# Fitting a minibinder to a ribonuclease P protein

How does a small helical protein hold a surface that mixes positive charge with oily rings? The ribonuclease P protein component of Candidatus Komeilibacteria poses this problem: its arginines and lysines invite acidic partners, while its aromatic side chains invite nonpolar ones.

Target: MLPRDHRLRGDQQFKKLARYGRSFFGSAVHLKMVQSGQQQTRFAFVVSTKISKRAVVRNTIRRRMREIIRKELPQLKSGFDVLLIARPKAATLEYWELQGQIVELLNKARLFSS

Starting 70-residue binder: SYEEFVEAFKEAVEILRPYEGTKEDLIEMVRNLHRDALEMAKEFSEEEAEEIEKELKEYVDEVIEEIESQ

The predicted pose of the binder on its target:
Amino acid sequence: MLPRDHRLRGDQQFKKLARYGRSFFGSAVHLKMVQSGQQQTRFAFVVSTKISKRAVVRNTIRRRMREIIRKELPQLKSGFDVLLIARPKAATLEYWELQGQIVELLNKARLFSS
Amino acid sequence: SYEEFVEAFKEAVEILRPYEGTKEDLIEMVRNLHRDALEMAKEFSEEEAEEIEKELKEYVDEVIEEIESQ
Repeated sequence: MLPRDHRLRGDQQFKKLARYGRSFFGSAVHLKMVQSGQQQTRFAFVVSTKISKRAVVRNTIRRRMREIIRKELPQLKSGFDVLLIARPKAATLEYWELQGQIVELLNKARLFSS
Repeated sequence: SYEEFVEAFKEAVEILRPYEGTKEDLIEMVRNLHRDALEMAKEFSEEEAEEIEKELKEYVDEVIEEIESQ
């Protein structure tokens, strides 16, 4: 479970991230990020109905992405808002493949602490 | 492949469109995504990057024209 202080909430903050966030494109996931002025880096997760119209499938993908972020959290920089957007391919990946894709995007975005 | 990259860009635009408010907000989002995709295109060979640039421009021009016509 992702700690509450690391959950991005609020339509205005989400819209700023979607509009202004710096984007990184992966084969299974897109990442957008912006410096937020908050102490804790916060995350939002989007899984479109275009991936699946079945809520069970979408919720499984969402849960996997949250768990991957939770495990990486101690290694991540503070002070950002981050959006992870699942692509249809995410539904076909095993957990470790999805993890590898997310870790690669976090690295490209320079979100890992040195 | 560069074809998968172009498709990934188009999907990002489509997935994010419902979350923007005004036409101006949506156009700005598309242009920001386009800029970021062009930066990532540099990771491909020169020939592939040129094709990416061409395909992205064609798509972005079409999307912006569509948005403006609403």

Every structure and binding outcome here is computed, and none is measured. Substitutions are always in the binder, and each mutant is compared with the baseline, the best design so far.

## Glu7 to Gln, Glu14 to Gln, Glu28 to Asp

Q: Glu7 grazes target Arg87, Glu14 forms a salt bridge with target Lys50, and Glu28 rests on target Tyr20. What happens to binding in this mutant?

A: It likely goes down. Gln7 still grazes Arg87, but neutral Gln14 loses the bridge and shorter Asp28 loses steady contact. Either loss could contribute.

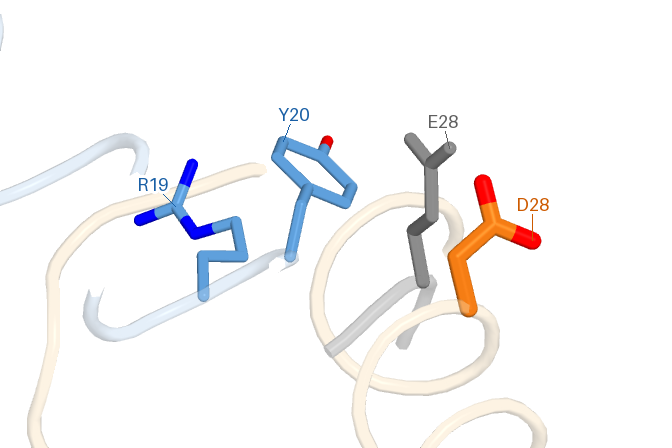
Glu28 to Asp near target Arg19 and Tyr20, with the old side chain gray, the new one orange and target residues blue. In every panel, a dashed line is a polar contact in that particular model; the text follows the consensus of the predictions, so the two can differ.

## Asp25 to Glu

Q: Asp25, in helix 2, forms a salt bridge with target Arg19. Would Glu strengthen the grip?

A: No, the predicted grip is far weaker, with no reliable docking. The charge is unchanged, so the extra length may suit these surroundings poorly.

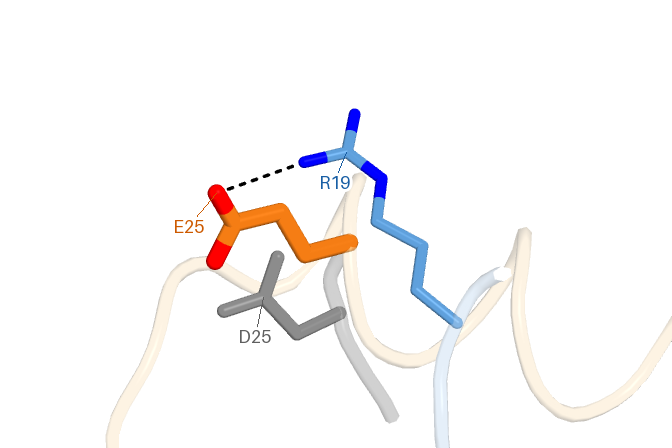
Asp25 to Glu beside target Arg19.

## Glu4 to Asp

Q: Glu4, in helix 1, only brushes target Arg87 and Lys89. Would we regret ordering Asp?

A: No, predicted binding improves, and Asp4 joins the baseline. It merely brushes Arg87, so the contacts do not explain the gain.

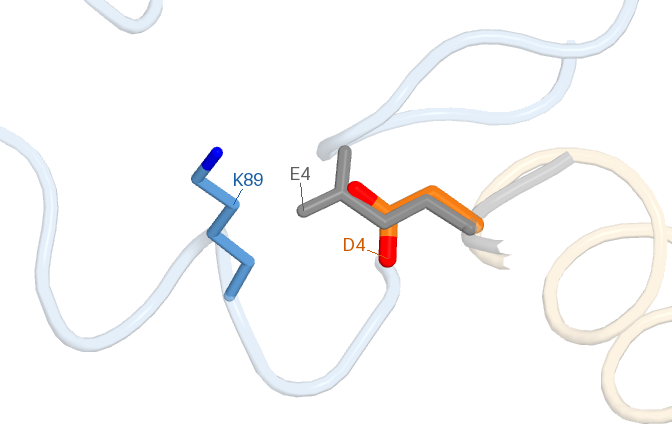
Glu4 to Asp near target Lys89.

## Phe9 to Arg, Asp25 to Glu, Glu47 to Lys

Q: Phe9 lies against target Phe25, Asp25 pairs with target Arg19, and Glu47 has no lasting contact. How does this mutant compare with the baseline?

A: It probably underperforms badly, finding no dependable pose. Added positive charge plausibly clashes with a basic target, but Glu25 alone has already fared as poorly.

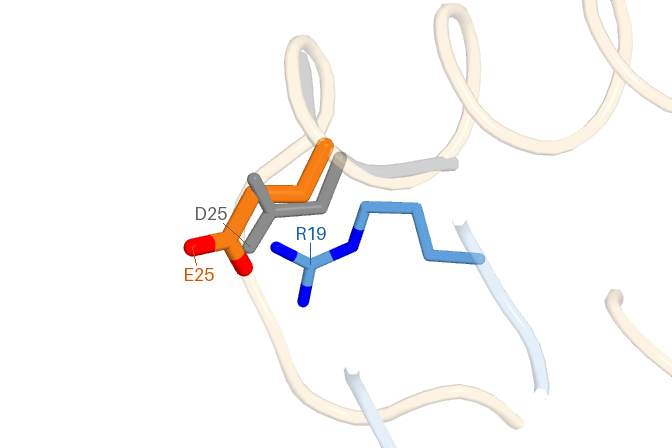
Asp25 to Glu by target Arg19, with the mutant overlaid on the earlier pose.

## Met29 to Ile

Q: Met29, in helix 2, leans on target Arg19. Is it fair to say that Ile outperforms it?

A: No, predicted binding is far worse. Ile29 still meets Arg19, but binder Glu20 loses its salt bridge there while binder Glu28 gains one. Methionine's slim, flexible chain may fit better than a branched one.

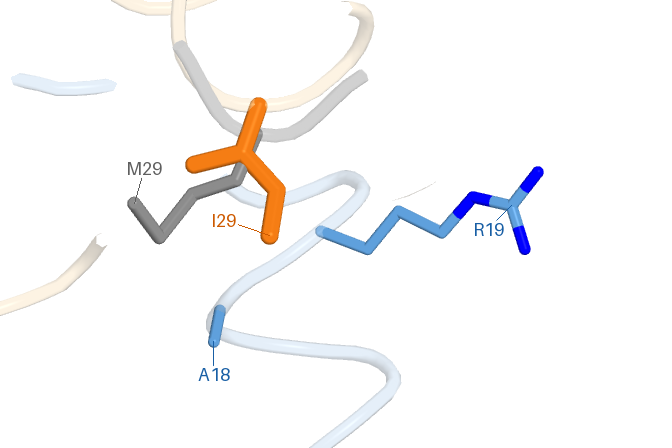
Met29 to Ile beside target Ala18 and Arg19.

## Phe9 to Tyr, Tyr19 to Arg, Glu43 to Tyr

Q: These residues meet target Phe25, Phe14 and Lys108, respectively. Do the substitutions undermine the baseline?

A: Yes, severely in the prediction, which yields no trustworthy complex. Losing a ring at binder position 19 and an acid at 43 could both hurt, though no substitution is isolated.

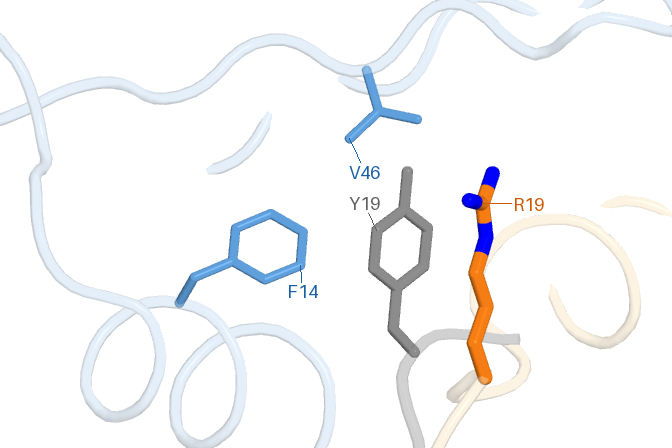
Binder Tyr19 to Arg near target Phe14 and Val46, overlaid on the earlier pose.

## Asp25 to Glu, alongside Asp4

Q: Asp25 still pairs with target Arg19. What happens to binding with Glu, now that the baseline carries Asp4?

A: It likely falls steeply, again without a settled pose. Asp4 apparently does nothing to accommodate the longer acid.

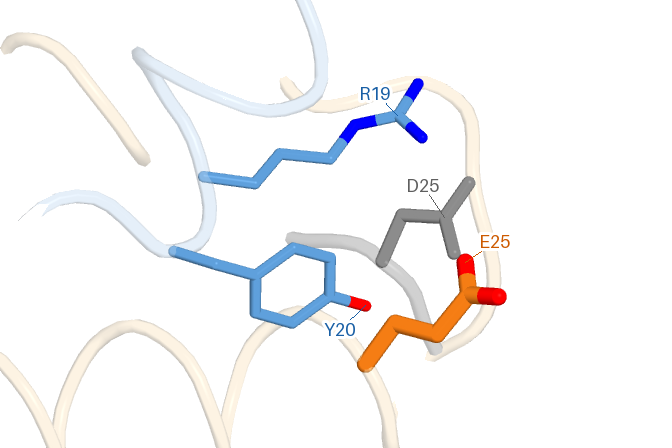
Asp25 to Glu near target Arg19 and Tyr20.

## Glu7 to Met, Ala12 to Asn, Glu39 to Ser

Q: Glu7 skims target Arg87, Ala12 sits against target Phe25 and His30, and Glu39 makes no steady contact. Would these substitutions tighten the grip?

A: No, the modelled grip weakens greatly. Asn12 adds a hydrogen bond to His30, but binder Phe5, Leu33 and Ala37 all lose Phe25. The polar amide may disturb that nonpolar cluster, although the other substitutions could contribute.

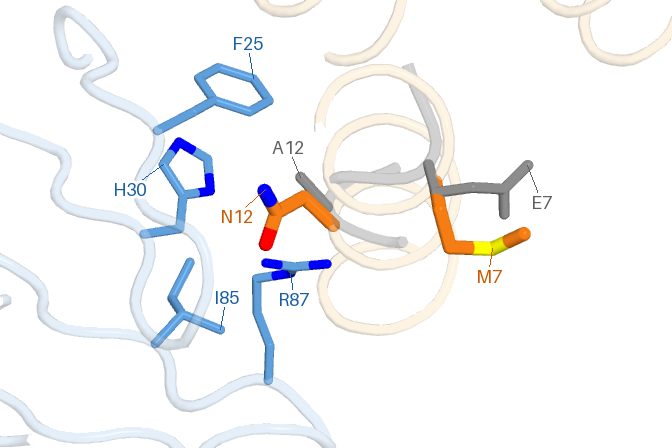
Ala12 to Asn and Glu7 to Met among target Phe25, His30, Ile85 and Arg87.

## Asp25 to Glu, Asp36 to Ser, Met40 to Gln

Q: Asp25 pairs with target Arg19. Along a target strand, Asp36 touches Arg22 and hydrogen-bonds to Ser23, while Met40 covers Phe24 and Phe25. Would we regret this order?

A: No, computed binding improves, and all three substitutions enter the baseline. Glu25 keeps the salt bridge, and Ser36 keeps a hydrogen bond to the Ser23 backbone. Gln40 retains the ring contacts while bonding to the backbone of Ser23 and Phe25, as an amide is well suited to do. That anchoring may offset Glu25's earlier cost, but the credit belongs to the combination.

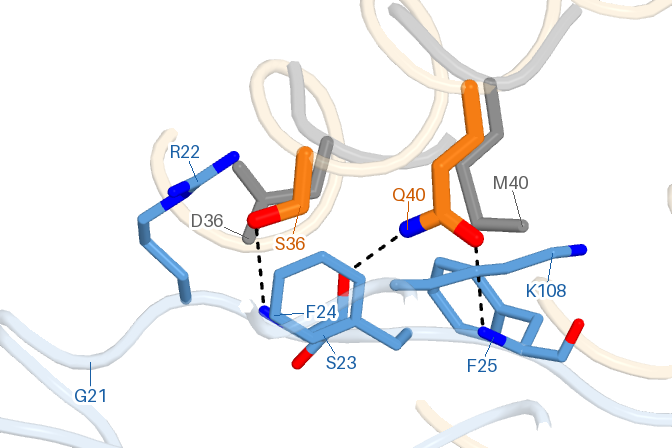
Asp36 to Ser and Met40 to Gln beside target Gly21 through Phe25 and Lys108.

## Glu11 to Asp

Q: Glu11, in helix 1, forms a salt bridge with target Arg87. How does Asp measure up?

A: It probably underperforms. The bridge survives, but binder Asn32 loses a hydrogen bond to the target's Ala18 backbone. Perhaps the shorter reach shifts the binder.

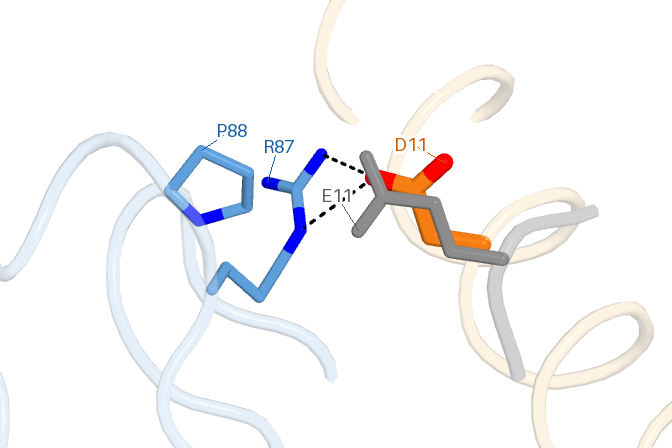
Glu11 to Asp beside target Arg87 and Pro88.

## Phe5 to Tyr, Phe9 to Asp, Gln40 to His

Q: All three original residues contact target Phe25, and Gln40 also bonds to the strand's backbone. Can we say this mutant outperforms the baseline?

A: No, it is predicted to be far worse, with no credible docking. Together the substitutions probably disrupt both the aromatic packing and the backbone bonding.

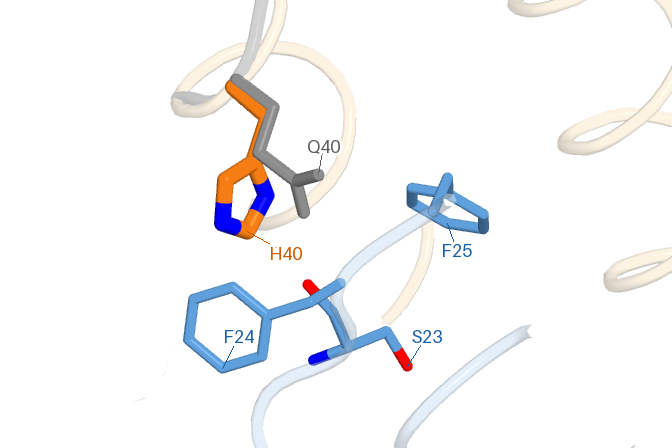
Gln40 to His by target Ser23, Phe24 and Phe25, overlaid on the earlier pose.

## Met29 to Trp

Q: Met29 now touches target Ala18 and Arg19. Does Trp undermine the baseline?

A: Yes, predicted binding drops sharply. Trp29 keeps Arg19 but loses Ala18, and binder Asn32 loses contact with both. Like Ile, the rigid ring seems a poor stand-in for a pliable chain.

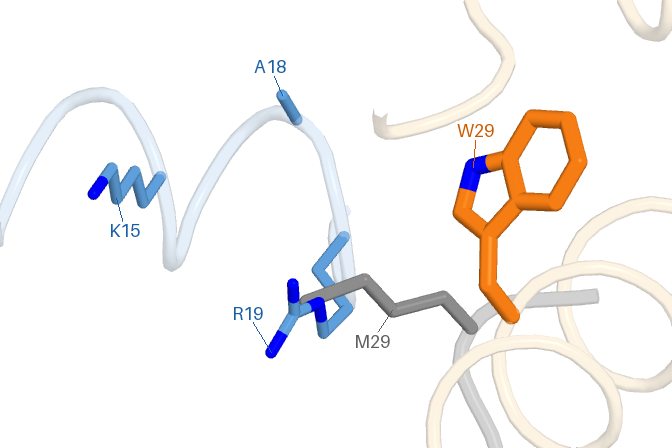
Met29 to Trp near target Lys15, Ala18 and Arg19.

## Ala12 to Val

Q: Ala12 now only grazes target Phe25 and His30. What happens to binding with Val?

A: It likely goes up, and Val12 is carried forward. It settles against His30, while binder Glu11, Glu14 and Ile15 gain contacts with target Pro88, Lys50 and Ser48, respectively. A little nonpolar bulk may seat helix 1 better.

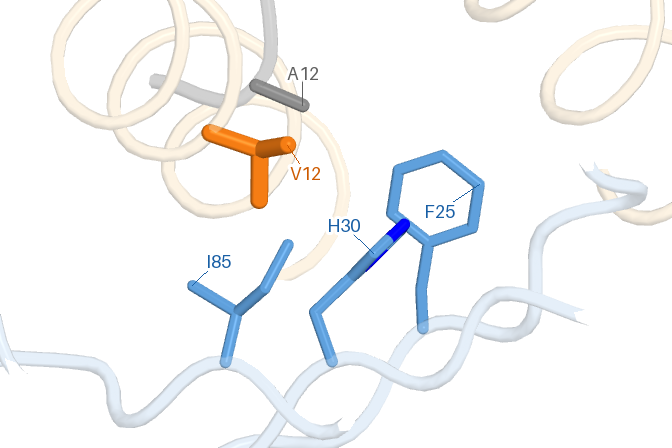
Ala12 to Val among target Phe25, His30 and Ile85.

## Ala8 to Trp

Q: Ala8, in helix 1, rests against target Arg87. Would Trp strengthen the grip?

A: No, the predicted grip weakens. Trp8 reaches target Phe25, Val29, His30 and the Gly26 backbone, yet binder Glu11 and Glu14 lose Pro88 and Lys50. The large ring may prop the helix away.

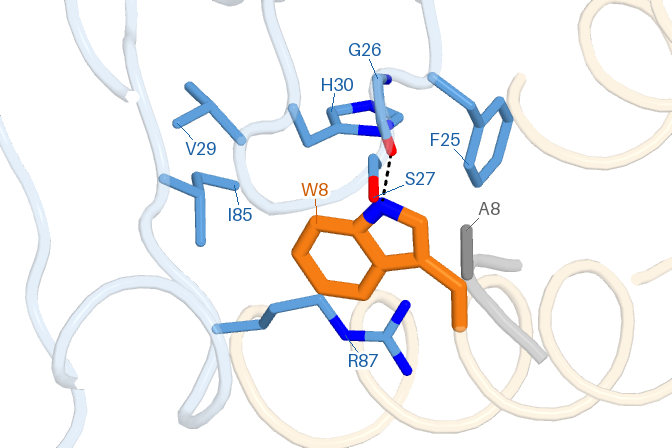
Ala8 to Trp near target Phe25, Gly26, Ser27, Val29, His30, Ile85 and Arg87.

## Glu11 to Asp, Ile15 to Leu, Leu33 to Ile

Q: On the target, Glu11 meets Arg87 and Pro88, Ile15 meets Ser48 and Ile85, and Leu33 meets Phe25. Would we regret ordering this mutant?

A: Probably, since predicted binding gets much worse. Asp11 loses Pro88, Leu15 trades Ser48 for Lys50 and Arg87, and Ile33 stays on Phe25. Asp11 was unfavorable alone, and the altered branching may add to the cost.

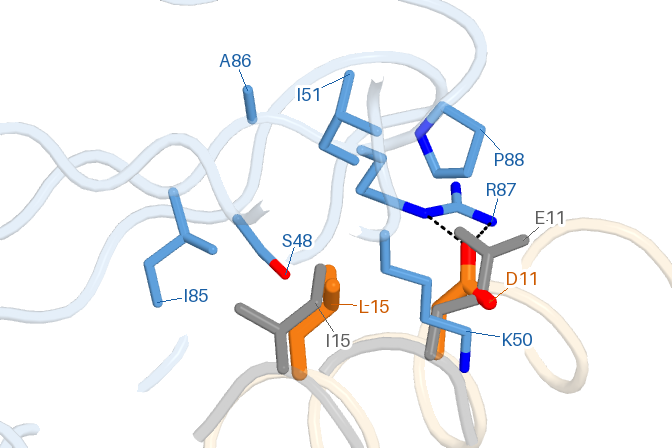
Ile15 to Leu and Glu11 to Asp near target Ser48, Lys50, Ile51 and Ile85 through Pro88.

## Ala37 to Lys

Q: Ala37, in helix 2, lies against target Phe25. How does Lys compare?

A: It probably underperforms by a wide margin, with no convincing pose. A long, charged chain likely cannot fit where a methyl group meets the ring.

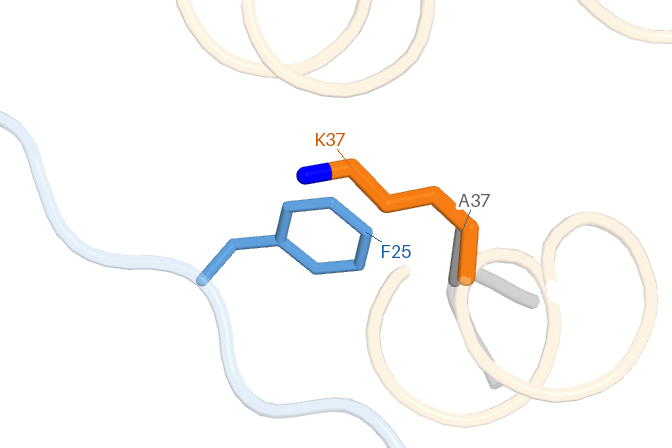
Ala37 to Lys beside target Phe25.

## What this target wants

The best design carries Asp4, Val12, Glu25, Ser36 and Gln40, and is predicted to bind far better than the start.

Final binder: SYEDFVEAFKEVVEILRPYEGTKEELIEMVRNLHRSALEQAKEFSEEEAEEIEKELKEYVDEVIEEIESQ

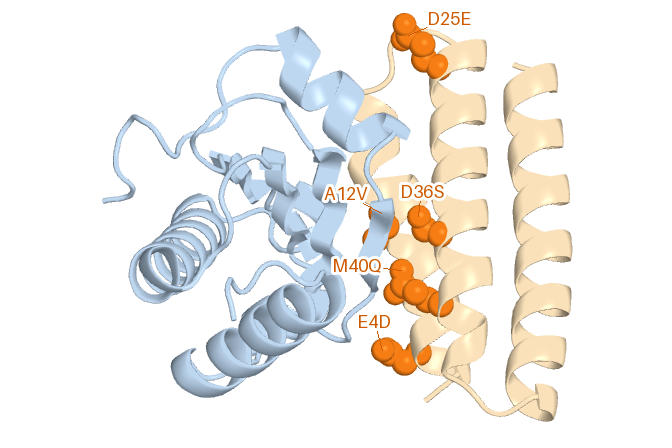
The final complex, with the target pale blue, the binder pale orange and changed side chains as orange spheres.

The predictions favor a nonpolar cradle for target Phe25, made by binder Phe5, Phe9, Leu33 and a small Ala37. Binder Val12 covers target His30, Ile15 and Leu16 cover target Ile85, and binder Tyr19 meets target Phe14.

Around this core, they favor acids: binder Asp4 and Glu11 for target Arg87, and Glu20 and Glu25 for target Arg19, with flexible Met29 alongside. Binder Ser36 and Gln40 hydrogen-bond to the target's strand, and Glu25 is favored only in their company.

They disfavor charge against target Phe25, a large ring at binder position 8, branching or bulk at 29, and a shorter acid at 11. An added contact seems to help only when the rest of the interface stays well seated.